# Antibody Fv designs against a DUF1330 domain-containing protein from Actinomycetes

Target sequence: MAKGYWVSVYPAISGPERLTAYDKLAGAAVQAGGGRVLSVGGRVVAHEAGITQRVVLIEFDSFEQAVAAYESEAYQKALVALPDSFERDFRIVEGVERDFRIIGGVY

Starting Fv, with heavy (H:) and light (L:) chains each numbered sequentially: VH: EVQLVESGGGLVQPDGSLRLSCAVSGYKVKHIASLNWIRQTPGKGLEWVASVDSNGKKTYNPSVKGRITISRDGSKNTFYLQMNSLRAEDTAVYYCAKGSVLLLGLDFGVWGQGTLVTVSS VL: DIQLTQSPSSLSASVGDRVTITCRASKSISKDGKNYLNWYQQKPGRAPKLLIYAASNLQSGVPSRFSGSGSGTHFTLTISSLQPEDFATYYCQQGLETPYTFGQGTKVEIK

All structures and binding outcomes here come from computation, and none has been measured.

## 1. H:K28Q + H:S100N + H:V101N

In CDR-H1, H:K28 forms a salt bridge with target D84, hydrogen bonds to the V80 and L82 backbones, and lies against L79 and V80. In CDR-H3, H:S100 and the backbone of H:V101 hydrogen bond to target E71.

Predicted binding is far weaker, and the starting Fv remains the running best. The model finds no reliable pose. Glutamine cannot replace the salt bridge, but either asparagine could also be responsible.

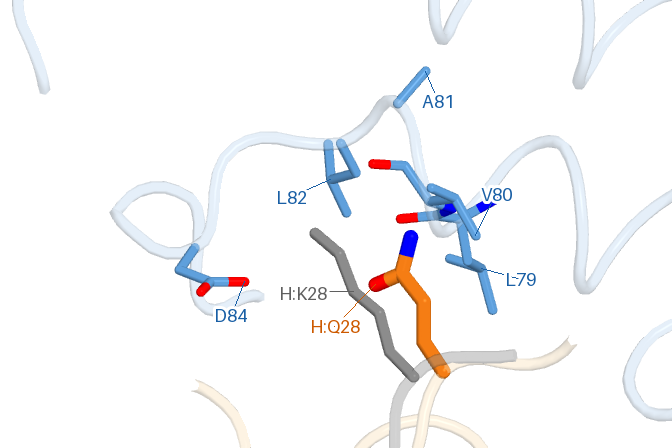
H:K28Q overlaid on the earlier pose near L79, V80, L82 and D84, with the old side chain gray, the new one orange and target residues blue. Only one of the repeated predictions is pictured each time, with dashes for its possible hydrogen bonds; the description keeps to bonds found in a majority of the models.

## 2. H:G56R

H:G56, in CDR-H2, has no lasting contact with the target.

The swap is expected to enhance affinity, and this design becomes the running best. H:R56 forms a salt bridge with target E87. Its long, positive side chain probably helps by reaching an acidic loop residue that glycine cannot.

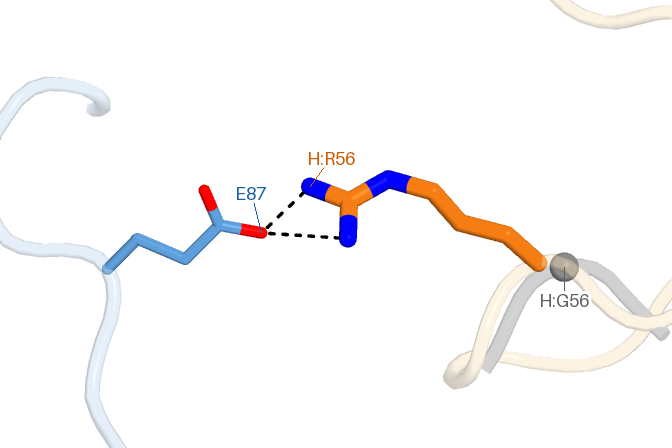
H:G56R with target E87.

## 3. H:K30Y + H:R56Y

H:K30 in CDR-H1 only grazes target D84, while H:R56 pairs with E87.

The calculation strongly disfavors this design, and both swaps are dropped. No dependable pose emerges. Removing two positive charges beside an acidic loop is a plausible cause, though their effects cannot be separated.

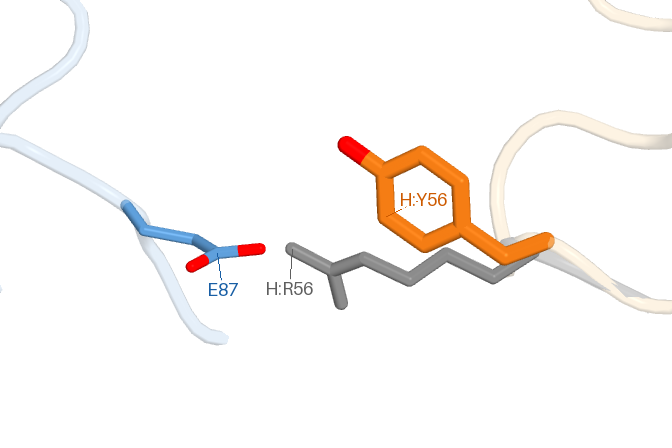
H:R56Y overlaid on the earlier pose beside target E87.

## 4. H:L102A + H:L103Y

In CDR-H3, H:L102 rests on target V67 and A68, and H:L103 brushes E64.

Predicted binding is improved, so both swaps join the running best. H:A102 keeps the V67 and A68 contacts, H:Y103 has no consistent partner, and H:L104 now lies against E64. The smaller residue at H:102 may let the loop settle against the helix, but neither swap is tested alone.

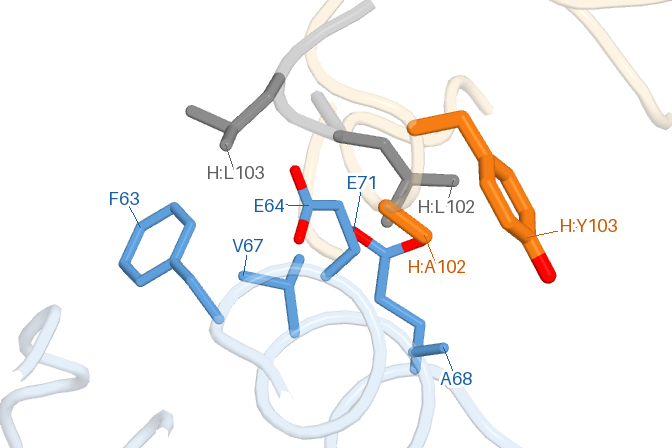
H:L102A + H:L103Y with target E64, V67, A68 and E71.

## 5. H:H31L + H:A33N + H:V101N

H:H31 in CDR-H1 sits against target L79 and makes a backbone hydrogen bond to Q76. H:A33 touches E71, which also bonds to the H:V101 backbone.

By the model, this design is much less likely to bind, and the running best stands. Its pose is uncertain. Two new asparagines may disturb the fit around E71, or leucine may substitute poorly for a flat ring.

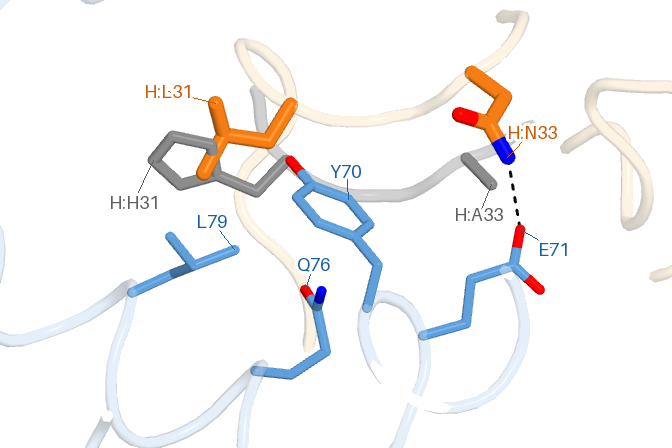
H:H31L + H:A33N with target Y70, E71, Q76 and L79.

## 6. H:Y27I + H:V101W + L:K34S

H:Y27 in CDR-H1 lies across target E73 and Q76, and H:V101 bonds to E71 through its backbone. L:K34 in CDR-L1 rests against E64 and forms a salt bridge with it.

These swaps are expected to reduce affinity sharply, and none is kept. The model cannot place the Fv with confidence. The lost ring, the lost charge and the bulky tryptophan are all possible causes.

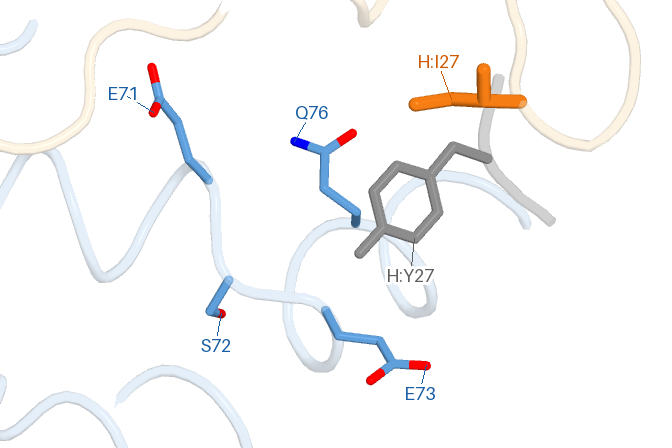
H:Y27I with target E71, S72, E73 and Q76.

## 7. H:S54L + H:V101F

H:S54 in CDR-H2 has no regular target partner. H:V101 supplies its backbone hydrogen bond to target E71.

Predicted binding is greatly reduced, leaving design 4 as the running best. There is no trustworthy pose. Phenylalanine retains the backbone group that bonds to E71, so any harm it does may come from crowding or a reshaped loop. H:S54L could also contribute.

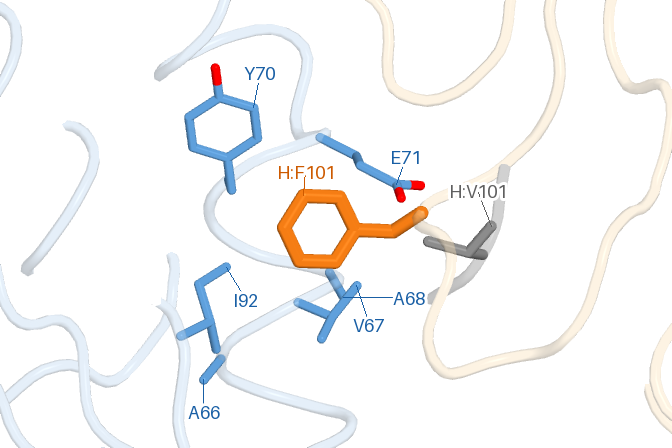
H:V101F overlaid on the earlier pose near target V67, A68, Y70 and E71.

## 8. H:H31Y + H:G109D + L:N57K

H:H31 contacts target L79 and, through a backbone hydrogen bond, Q76. Neither H:G109 in CDR-H3 nor L:N57 in CDR-L2 engages the target consistently.

The calculation favors this design, and all three swaps enter the running best. H:Y31 keeps both contacts, the two new charged residues find no steady partner, and H:K30 gains a hydrogen bond to the target F86 backbone. The larger ring may fit better against L79 and help position CDR-H1, though the gain cannot be assigned to one swap.

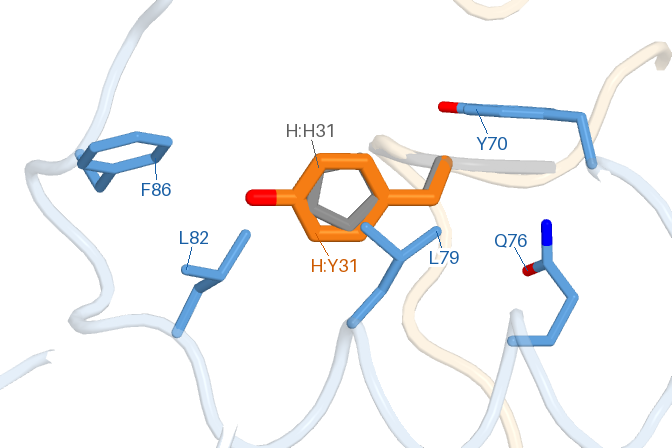
H:H31Y with target Y70, Q76, L79, L82 and F86.

## 9. H:R56N

H:R56 holds the salt bridge to target E87.

Predicted binding is much weaker, so arginine stays. The pose is no longer reliable. Asparagine is short and neutral, but the missing bridge is only a partial explanation, since the starting Fv docks with glycine here. Asparagine may also suit the local loop shape poorly.

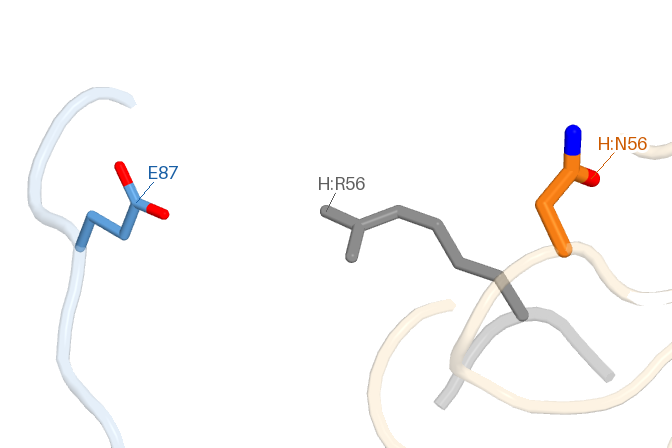
H:R56N with target E87.

## 10. H:S100T

H:S100 hydrogen bonds to target E71.

The model rates this design less likely to bind, and serine is retained. H:T100 loses the bond and only skims E71. Threonine still has a hydroxyl, but its extra methyl group probably keeps it from aligning with the carboxylate.

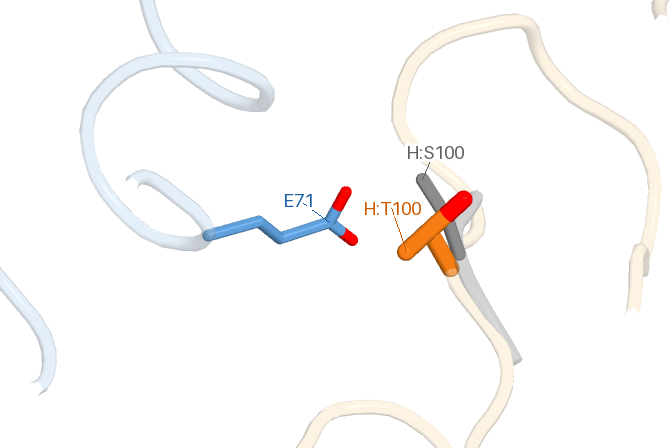
H:S100T with target E71.

## 11. H:Y31H + H:R56G + H:A102P

H:Y31 contacts target Q76 and L79, and H:R56 pairs with E87. H:A102 sits on V67 and A68 and, in the running best, also makes a backbone hydrogen bond to E71.

Predicted binding is reduced, and the swaps are discarded. H:H31 preserves its contacts, but H:G56 and H:P102 have no stable ones. The bonds from H:K30 to F86 and from H:S100 to E71 disappear, while H:L104 meets V67. Proline has no backbone NH to offer E71, which probably adds to the cost of the lost salt bridge.

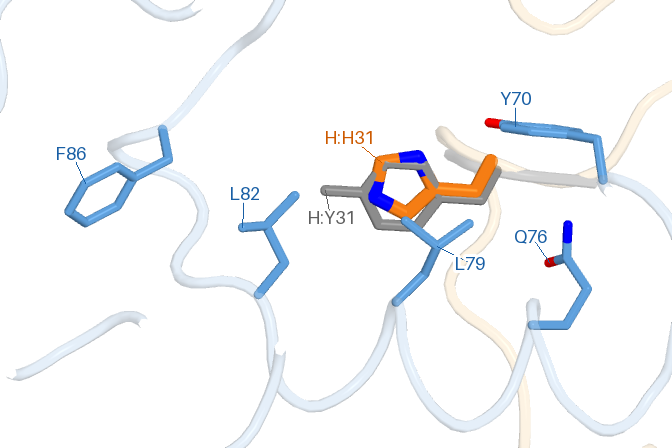
H:Y31H with target Y70, Q76, L79, L82 and F86.

## 12. H:S34Y + H:K57T

Neither H:S34 in CDR-H1 nor H:K57 in CDR-H2 makes a persistent target contact.

This pair is heavily disfavored by the calculation and is not carried forward. No convincing pose is found. The contacts do not explain why, although an indirect effect on loop shape is possible.

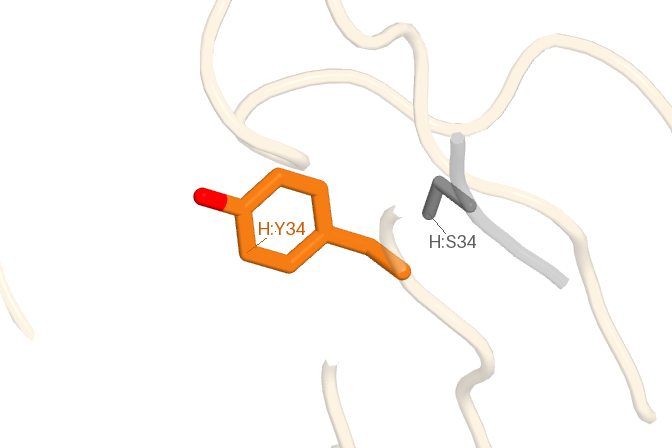
H:S34Y, with no target residue close enough to draw.

## 13. H:Y31R

H:Y31 lies against target L79 and makes a backbone hydrogen bond to Q76.

The swap is expected to reduce affinity severely, so tyrosine remains. The model settles on no clear pose. Both histidine and tyrosine are accommodated here, suggesting that the nonpolar surface of L79 suits a ring better than a long, charged side chain.

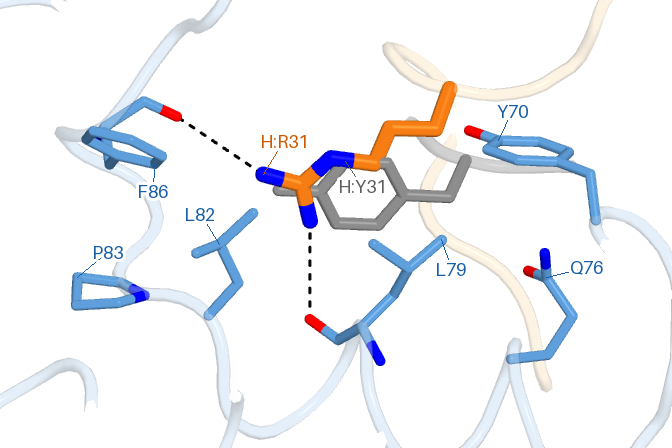
H:Y31R with target Y70, Q76, L79, L82 and F86.

## 14. H:Y31H + H:V101E + H:A102L

H:Y31 engages target Q76 and L79. The H:V101 and H:A102 backbones bond to E71, and H:A102 also touches V67 and A68.

This design is far less likely to bind, by the model, and the running best is unchanged. It has no well-defined pose. H:H31 and H:L102 both occur in the starting Fv, so suspicion falls on H:V101E, whose negative charge could repel E71.

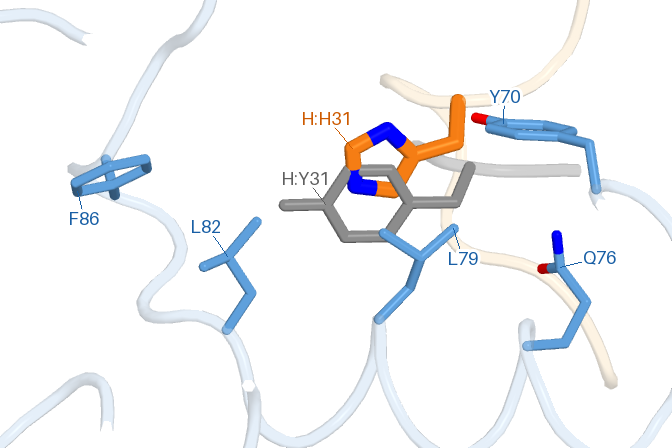
H:Y31H with target Y70, Q76, L79, L82 and F86.

## 15. H:S34Y + L:G95S

H:S34 and the CDR-L3 residue L:G95 both lack steady target contacts.

Predicted binding is weaker, and neither swap is adopted. The new residues gain no partners, but H:E1 now sits near the like-charged target E73. That repulsion may reflect a shift in pose, though the contacts do not show how either swap would cause it.

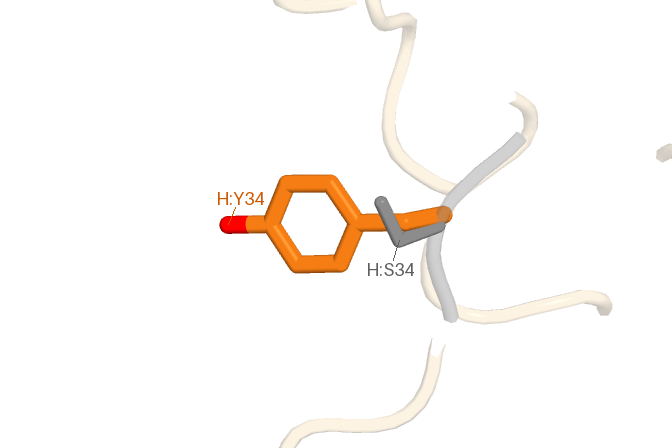
H:S34Y, with no target residue near enough to show.

## 16. H:A33K + H:S100K + L:K34N

H:A33 touches target E71, H:S100 hydrogen bonds to it, and L:K34 forms the salt bridge with E64.

The calculation disfavors this design by a wide margin, so the swaps are set aside. H:K100 rests against E71 without a salt bridge, while H:K33 and L:N34 have no lasting contacts. H:Y31 loses its Q76 bond, and H:A102 loses A68 and its E71 bond. New contacts from H:K28 to L79 and H:Y103 to F63 evidently do not compensate. The lysines are probably too long for the space around E71, and the lost E64 bridge may add to the cost.

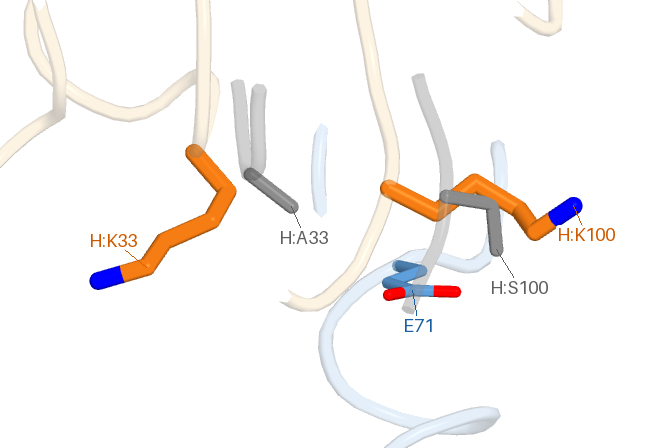
H:S100K + H:A33K with target E71.

## The best design

Design 8 is the best overall, with a confidently modelled interface and far stronger predicted binding than the starting Fv. It carries H:H31Y + H:G56R + H:L102A + H:L103Y + H:G109D + L:N57K.

Final sequence: VH: EVQLVESGGGLVQPDGSLRLSCAVSGYKVKYIASLNWIRQTPGKGLEWVASVDSNRKKTYNPSVKGRITISRDGSKNTFYLQMNSLRAEDTAVYYCAKGSVAYLGLDFDVWGQGTLVTVSS VL: DIQLTQSPSSLSASVGDRVTITCRASKSISKDGKNYLNWYQQKPGRAPKLLIYAASKLQSGVPSRFSGSGSGTHFTLTISSLQPEDFATYYCQQGLETPYTFGQGTKVEIK

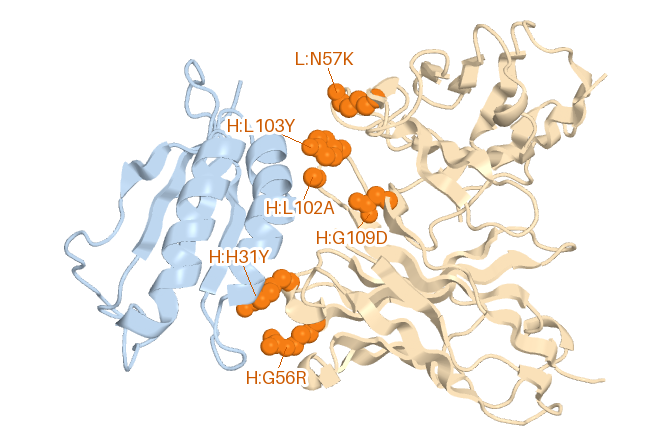
The final complex, with the target pale blue, the binder pale orange and side chains that differ from the start as orange spheres.

## What the target wants

The predictions favor positive side chains that reach the target's acidic edges: H:K28 at D84, H:K30 and H:R56 at E87, and L:K34 at E64. The two heavy-chain lysines also bond to the target backbone between V80 and F86. Of these charges, only H:R56 is tested alone.

Around target E71, the model prefers small residues and backbone hydrogen bonds to added charge. H:A33 touches it, the H:S100 hydroxyl and the H:V101 and H:A102 backbones bond to it, and H:A102 also covers V67 and A68. Rings appear to suit the nearby helical surfaces, with H:Y27 on E73 and Q76, H:Y31 on L79 and, in the final structure, H:Y103 on A68.

The predictions argue against arginine at H:31, asparagine at H:56 and even threonine at H:100. Designs that replace H:V101, put proline at H:102, put tyrosine at H:34 or crowd E71 with lysines are also disfavored, although those swaps only appear alongside others.